# Fitting a minibinder to a Streptomyces nucleic acid-binding protein

The site on this Streptomyces nucleic acid-binding protein posed a problem of mixed chemistry. Its helices carried valines, leucines and a tryptophan among arginines, lysines and serines, so a binder had to cover nonpolar surface without burying polar groups unpaired.

Target sequence: MADTPPFPDDLIETQQRLHQARAEYTALCRALPWSVEPLPGWPGAAHPHTGEVTGGREASPGYTPEEEAEERRLWDLVRELSVAVSTHPYWAALEKDAGLVKARMELKKHPKAQPDAASAAGGGAE

Starting 65-residue minibinder: QSFLSEDDYRMLARFMGKENVDKLEEFFLEAILKDTKDFAEEYYKFAKENGIDEDEATAFLIYAQ

Every structure and binding outcome here was computed rather than measured. Each design was made by changing the best binder so far, called the parent.

## 1. Asp8Glu

Asp8Glu, in the binder's first helix, improved predicted binding. Aspartate had formed a salt bridge with target Arg22, and glutamate kept it while also pairing with target Lys108. The extra methylene probably let the carboxylate reach both. Binder Leu61 also gained packing on target Val83, and the change was kept.

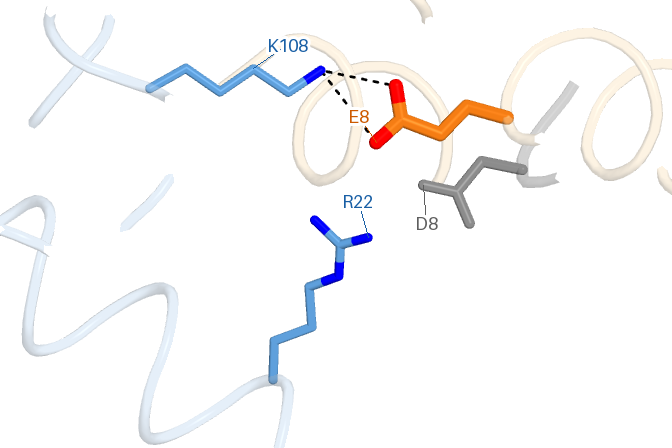
Asp8Glu, with the old side chain in gray, the new one in orange, and target Arg22 and Lys108 in blue. Each close-up shows one of several predicted models, with close polar atoms joined by dashes; the discussion ignores those that don't recur across predictions.

## 2. Gln65Asn

With Gln65Asn at its C-terminus, the binder was predicted to underperform the parent. Asparagine retained glutamine's contacts with target Gln15, Val85 and Ser86, adding packing on Ser82 and a hydrogen bond to Arg104. Those gains did not explain the decline, though binder Leu61 losing target Val83 may have contributed. Gln65 stayed.

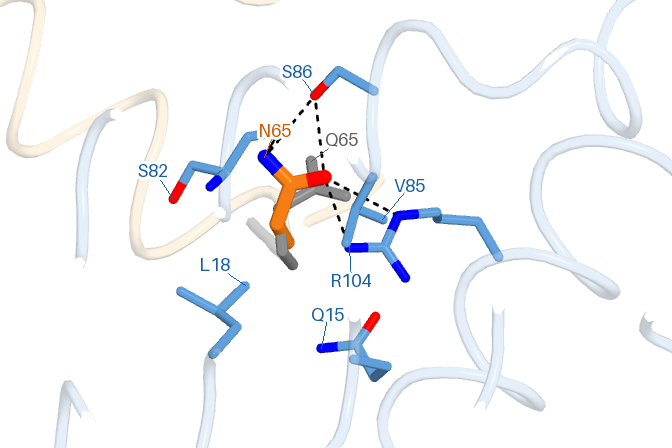
Gln65Asn among target Gln15, Ser82, Val85, Ser86 and Arg104.

## 3. Ile62Val

Once Ile62Val was made in the fourth helix, modelled recognition of the target improved greatly. Isoleucine had rested against target Arg22, Trp75 and Val78. Valine gave up Trp75, and binder Glu54 lost its salt bridge to target Arg79. Lost contacts could hardly account for the gain, but perhaps the smaller branched side chain let the helix sit more comfortably. This design became the parent.

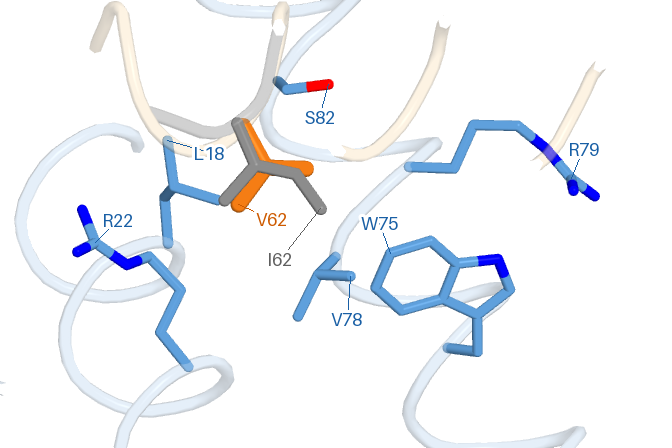
Ile62Val beside target Arg22, Trp75, Val78 and Arg79.

## 4. Phe3Ile and Thr58Asn

For the binder carrying Phe3Ile and Thr58Asn, predicted association was strongly disfavored relative to the parent. Phe3, in the N-terminal loop, had covered target Val101 and Met105, while Thr58 in the fourth helix lay against target Trp75 and Arg79. The new binder could not be placed reliably on the target. Either change might have disrupted nonpolar packing, and both were dropped.

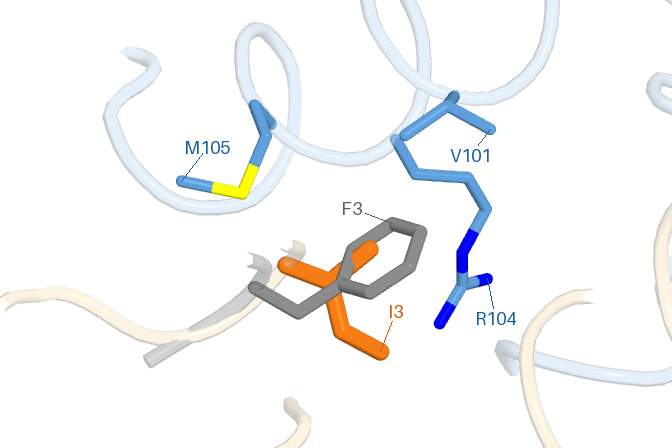
Phe3Ile with target Val101, Arg104 and Met105.

## 5. Gln65Asn

When Gln65Asn was made on the Val62 parent, computed binding was poorer. Glutamine here had hydrogen-bonded to the backbone of target Ser82 and Ser86 and packed against Ser86. Asparagine lost these interactions, plausibly for lack of reach, though it kept another hydrogen bond to Ser86. Binder Phe3 picked up target Arg104, but the parent stood.

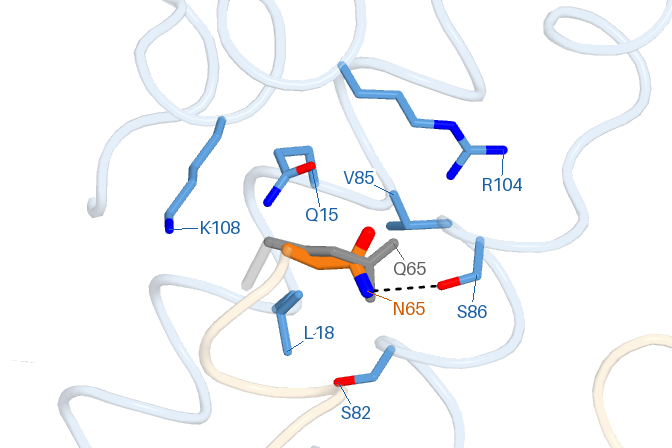
Gln65Asn near target Gln15, Ser82, Val85 and Ser86.

## 6. Leu29Arg and Gln65Lys

Under Leu29Arg and Gln65Lys, the predicted interface became much weaker, and no trustworthy bound arrangement emerged. Leu29, in the second helix, had only grazed target Val101, whereas Gln65 had bonded to target Gln15, Ser82 and Ser86. Added positive charge near target Arg104 may have been repulsive, although neither change was isolated. Both were discarded.

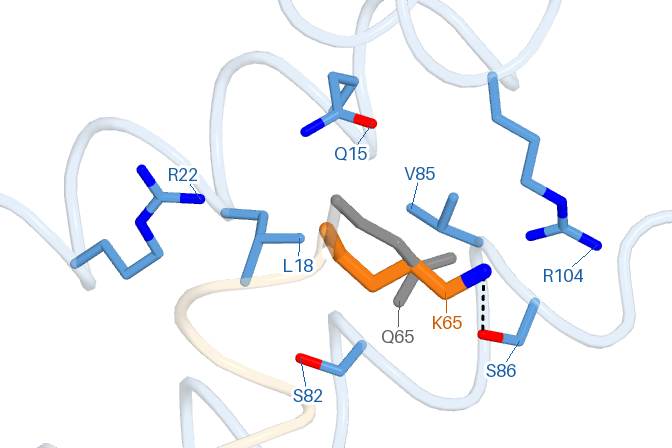
Gln65Lys with target Gln15, Arg22, Ser82, Ser86 and Arg104.

## 7. Leu33Ala

Leu33Ala, in the second helix, sharply worsened predicted binding. Leucine had packed against Asp97 in a target loop, but alanine merely brushed target Lys96, Asp97 and Leu100. Despite some new packing elsewhere, binder Leu61 lost target Val83 and binder Gln65 loosened its hold on target Ser86. Leucine's bulk may therefore have helped seat the whole binder, and it was retained.

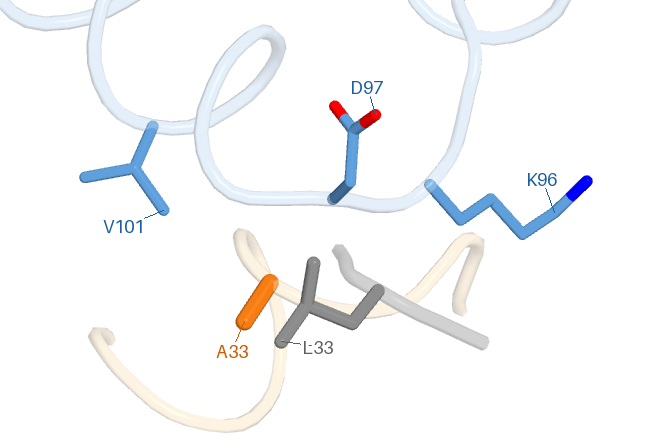
Leu33Ala beside target Lys96, Asp97 and Val101.

## 8. Gln65Glu

The Gln65Glu binder fell far short of the parent in the predictions. Glutamate gained a salt bridge to target Arg104, and other contacts appeared elsewhere, but the hydrogen bonds to the backbone of target Ser82 and Ser86 disappeared. Unlike an amide, a carboxylate cannot donate to backbone carbonyls, and it is costly to strip of water. Those penalties probably outweighed the ion pair, and the change was dropped.

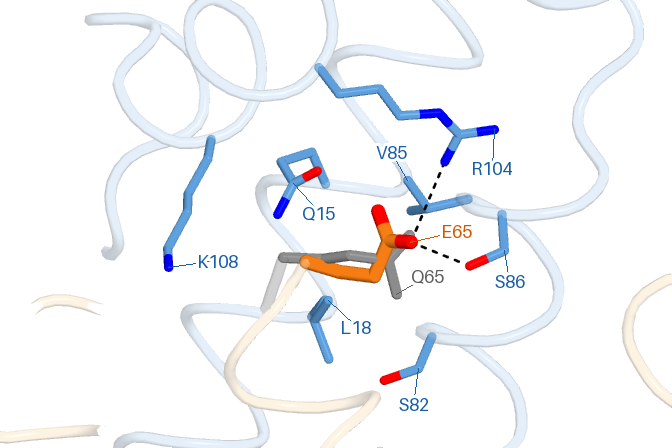
Gln65Glu among target Ser82, Val85, Ser86 and Arg104.

## 9. Phe28Tyr

With Phe28Tyr in the second helix, modelled recognition improved. Phenylalanine had scarcely reached target Arg104, while tyrosine hydrogen-bonded to it, making the added hydroxyl the likely source of the gain. Binder Gln65 meanwhile traded its bonds to the target backbone for packing on target Leu18 and Ser82. Tyr28 was carried forward.

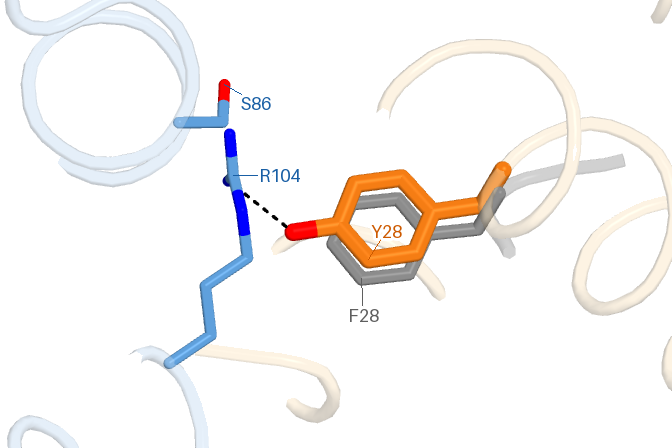
Phe28Tyr with target Ser86 and Arg104.

## 10. Gln65Asn

For Gln65Asn on the Tyr28 background, computed association was less favorable than the parent's. Glutamine had packed against target Leu18, Ser82, Val85 and Ser86. Of that packing, asparagine kept only Val85, although it hydrogen-bonded to Ser86. Binder Val62 also lost target Ser82. The shorter amide again seemed a poorer fit, and Gln65 remained.

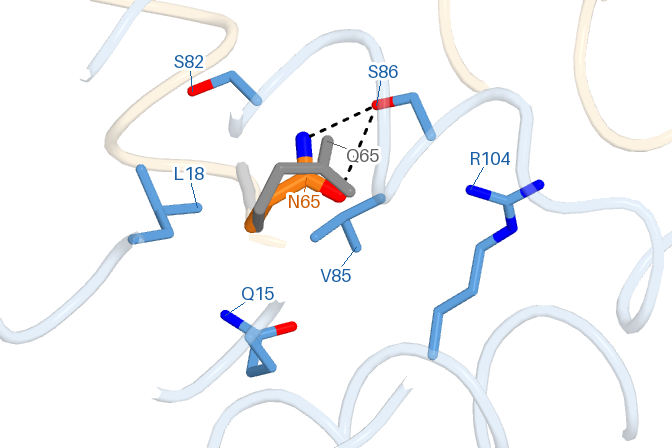
Gln65Asn beside target Leu18, Ser82, Val85 and Ser86.

## 11. Tyr44Phe

When Tyr44Phe was made in the third helix, predicted binding was comparable to the parent's. Both rings only skimmed target Arg79 and Val83, suggesting that this hydroxyl did little at the interface. The parent kept Tyr44.

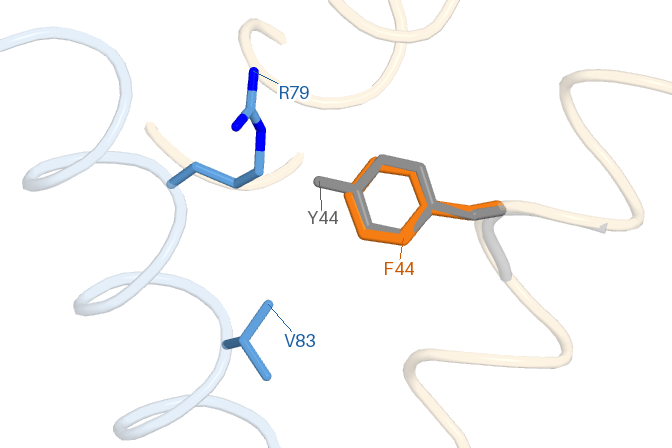
Tyr44Phe near target Arg79 and Val83.

## 12. Leu4Asp

Under Leu4Asp, in the N-terminal loop, the modelled interface weakened greatly. Leucine had made only glancing contact with target Lys108, and aspartate made no lasting contact at all. However, binder Phe3 lost its packing on target Val101 and its backbone hydrogen bond to Lys108, and binder Tyr28 lost its bond to target Arg104. Leucine probably held the loop in place in a way a short, charged side chain could not. It stayed.

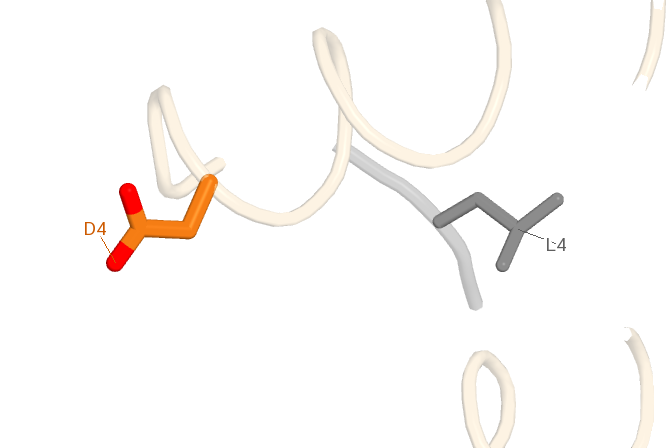
Leu4Asp, with the old binder laid onto the new pose and no target residue close enough to draw.

## 13. Phe3Leu

Phe3Leu left predicted binding about the same. Leucine preserved the packing on target Val101 and Met105 and the backbone hydrogen bond to Lys108, while giving up Arg104. An aromatic ring thus appeared unnecessary on this nonpolar patch, but the parent was not replaced.

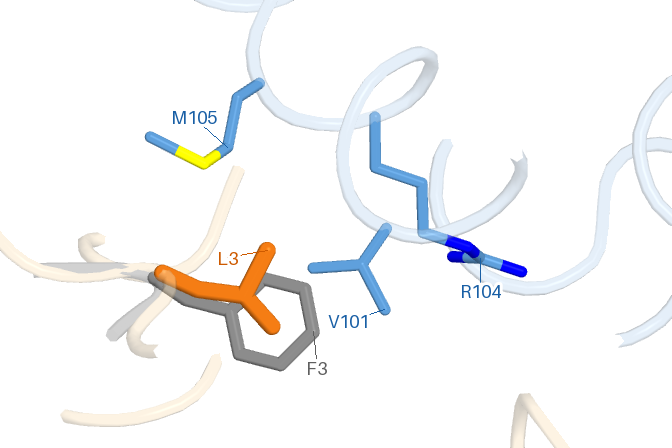
Phe3Leu against target Val101, Arg104 and Met105.

## 14. Phe39Leu and Asp55Asn

With Phe39Leu in the third helix and Asp55Asn in the fourth, the binder was predicted to outperform the parent. Like their predecessors, Leu39 lay against target Thr87, and Asn55 packed against and hydrogen-bonded to target Trp75. Binder Tyr28 gained packing on target Ser86. Such similar contacts offered little explanation, and neither change could be credited alone. Both were kept.

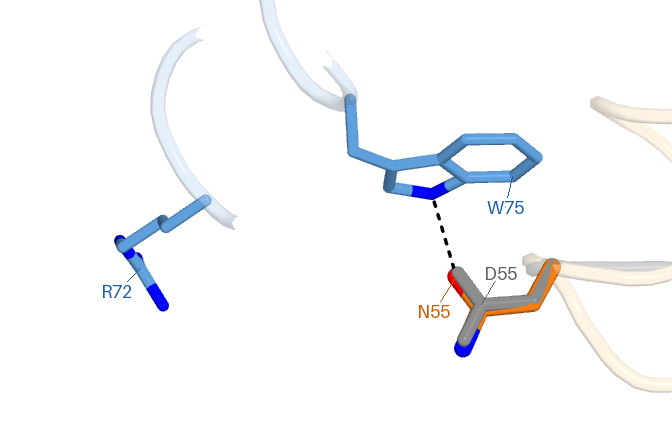
Asp55Asn with target Arg72 and Trp75.

## 15. Ala64Phe

After Ala64Phe, at the end of the fourth helix, computed recognition deteriorated. The ring, like alanine, hardly touched target Lys108. Binder Leu33 gained target Val101, but binder Leu39 lost target Thr87, so the bulk may have shifted the binder without finding useful packing of its own. Ala64 was retained.

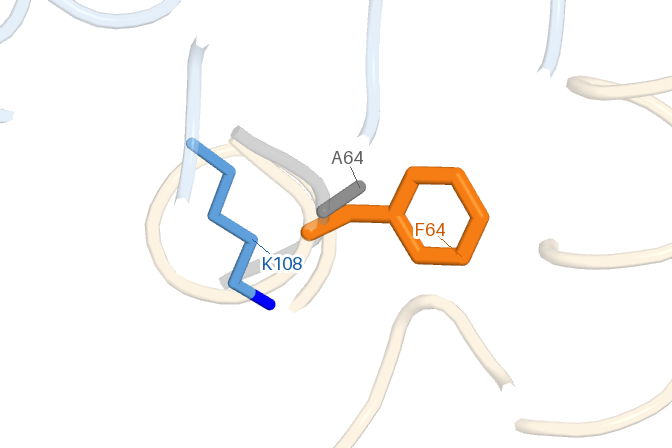
Ala64Phe near target Lys108.

## 16. Leu39Gln

For the binder carrying Leu39Gln, predicted association was disfavored relative to the parent. Leucine's packing on target Thr87 gave way to marginal contact with Ser86 and Thr87. Since phenylalanine had also packed there, the position seemed to prefer a nonpolar side chain. Leu39 stayed.

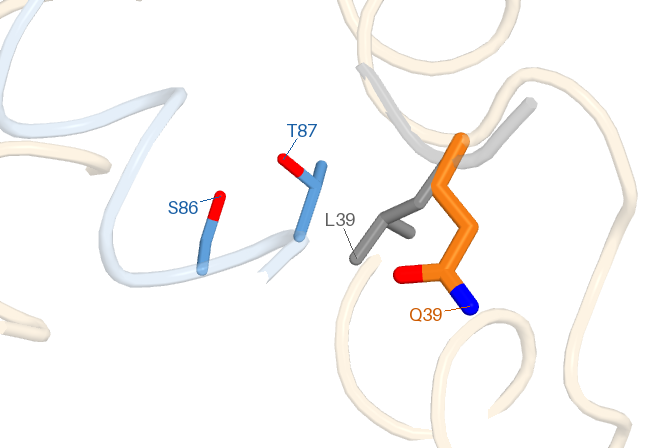
Leu39Gln beside target Ser86 and Thr87.

## What this target wants from a binder

Design 14 was the best overall, combining Asp8Glu, Phe28Tyr, Phe39Leu, Asp55Asn and Ile62Val. It was predicted to bind far better than the start, with a confidently modelled interface.

Final sequence: QSFLSEDEYRMLARFMGKENVDKLEEFYLEAILKDTKDLAEEYYKFAKENGIDENEATAFLVYAQ

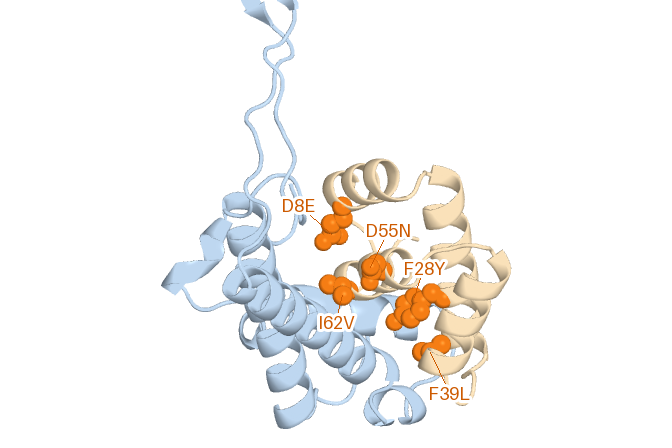
The final complex, with the target in pale blue, the binder in pale orange, and side chains that differ from the start as orange spheres.

The predictions favored polar groups able to reach the target's basic residues: glutamate at binder position 8 for Arg22 and Lys108, and tyrosine at 28 for Arg104. At binder position 65, they preferred glutamine's length and neutral amide against target Leu18, Ser82, Val85 and Ser86.

For packing, they favored phenylalanine or leucine at binder position 3 on target Val101 and Met105, leucine at 33 on the target's Asp97 loop, a nonpolar residue at 39 on target Thr87, and valine over isoleucine at 62 on target Arg22 and Val78. Binder Asn55 and Thr58 covered target Trp75, though neither position was tested alone.

The predictions argued against shortening or charging binder Gln65, trimming Leu33 to alanine, and placing a bulky ring at 64. They also disfavored an acid in place of binder Leu4, which appeared to support the interface while making almost no contact itself.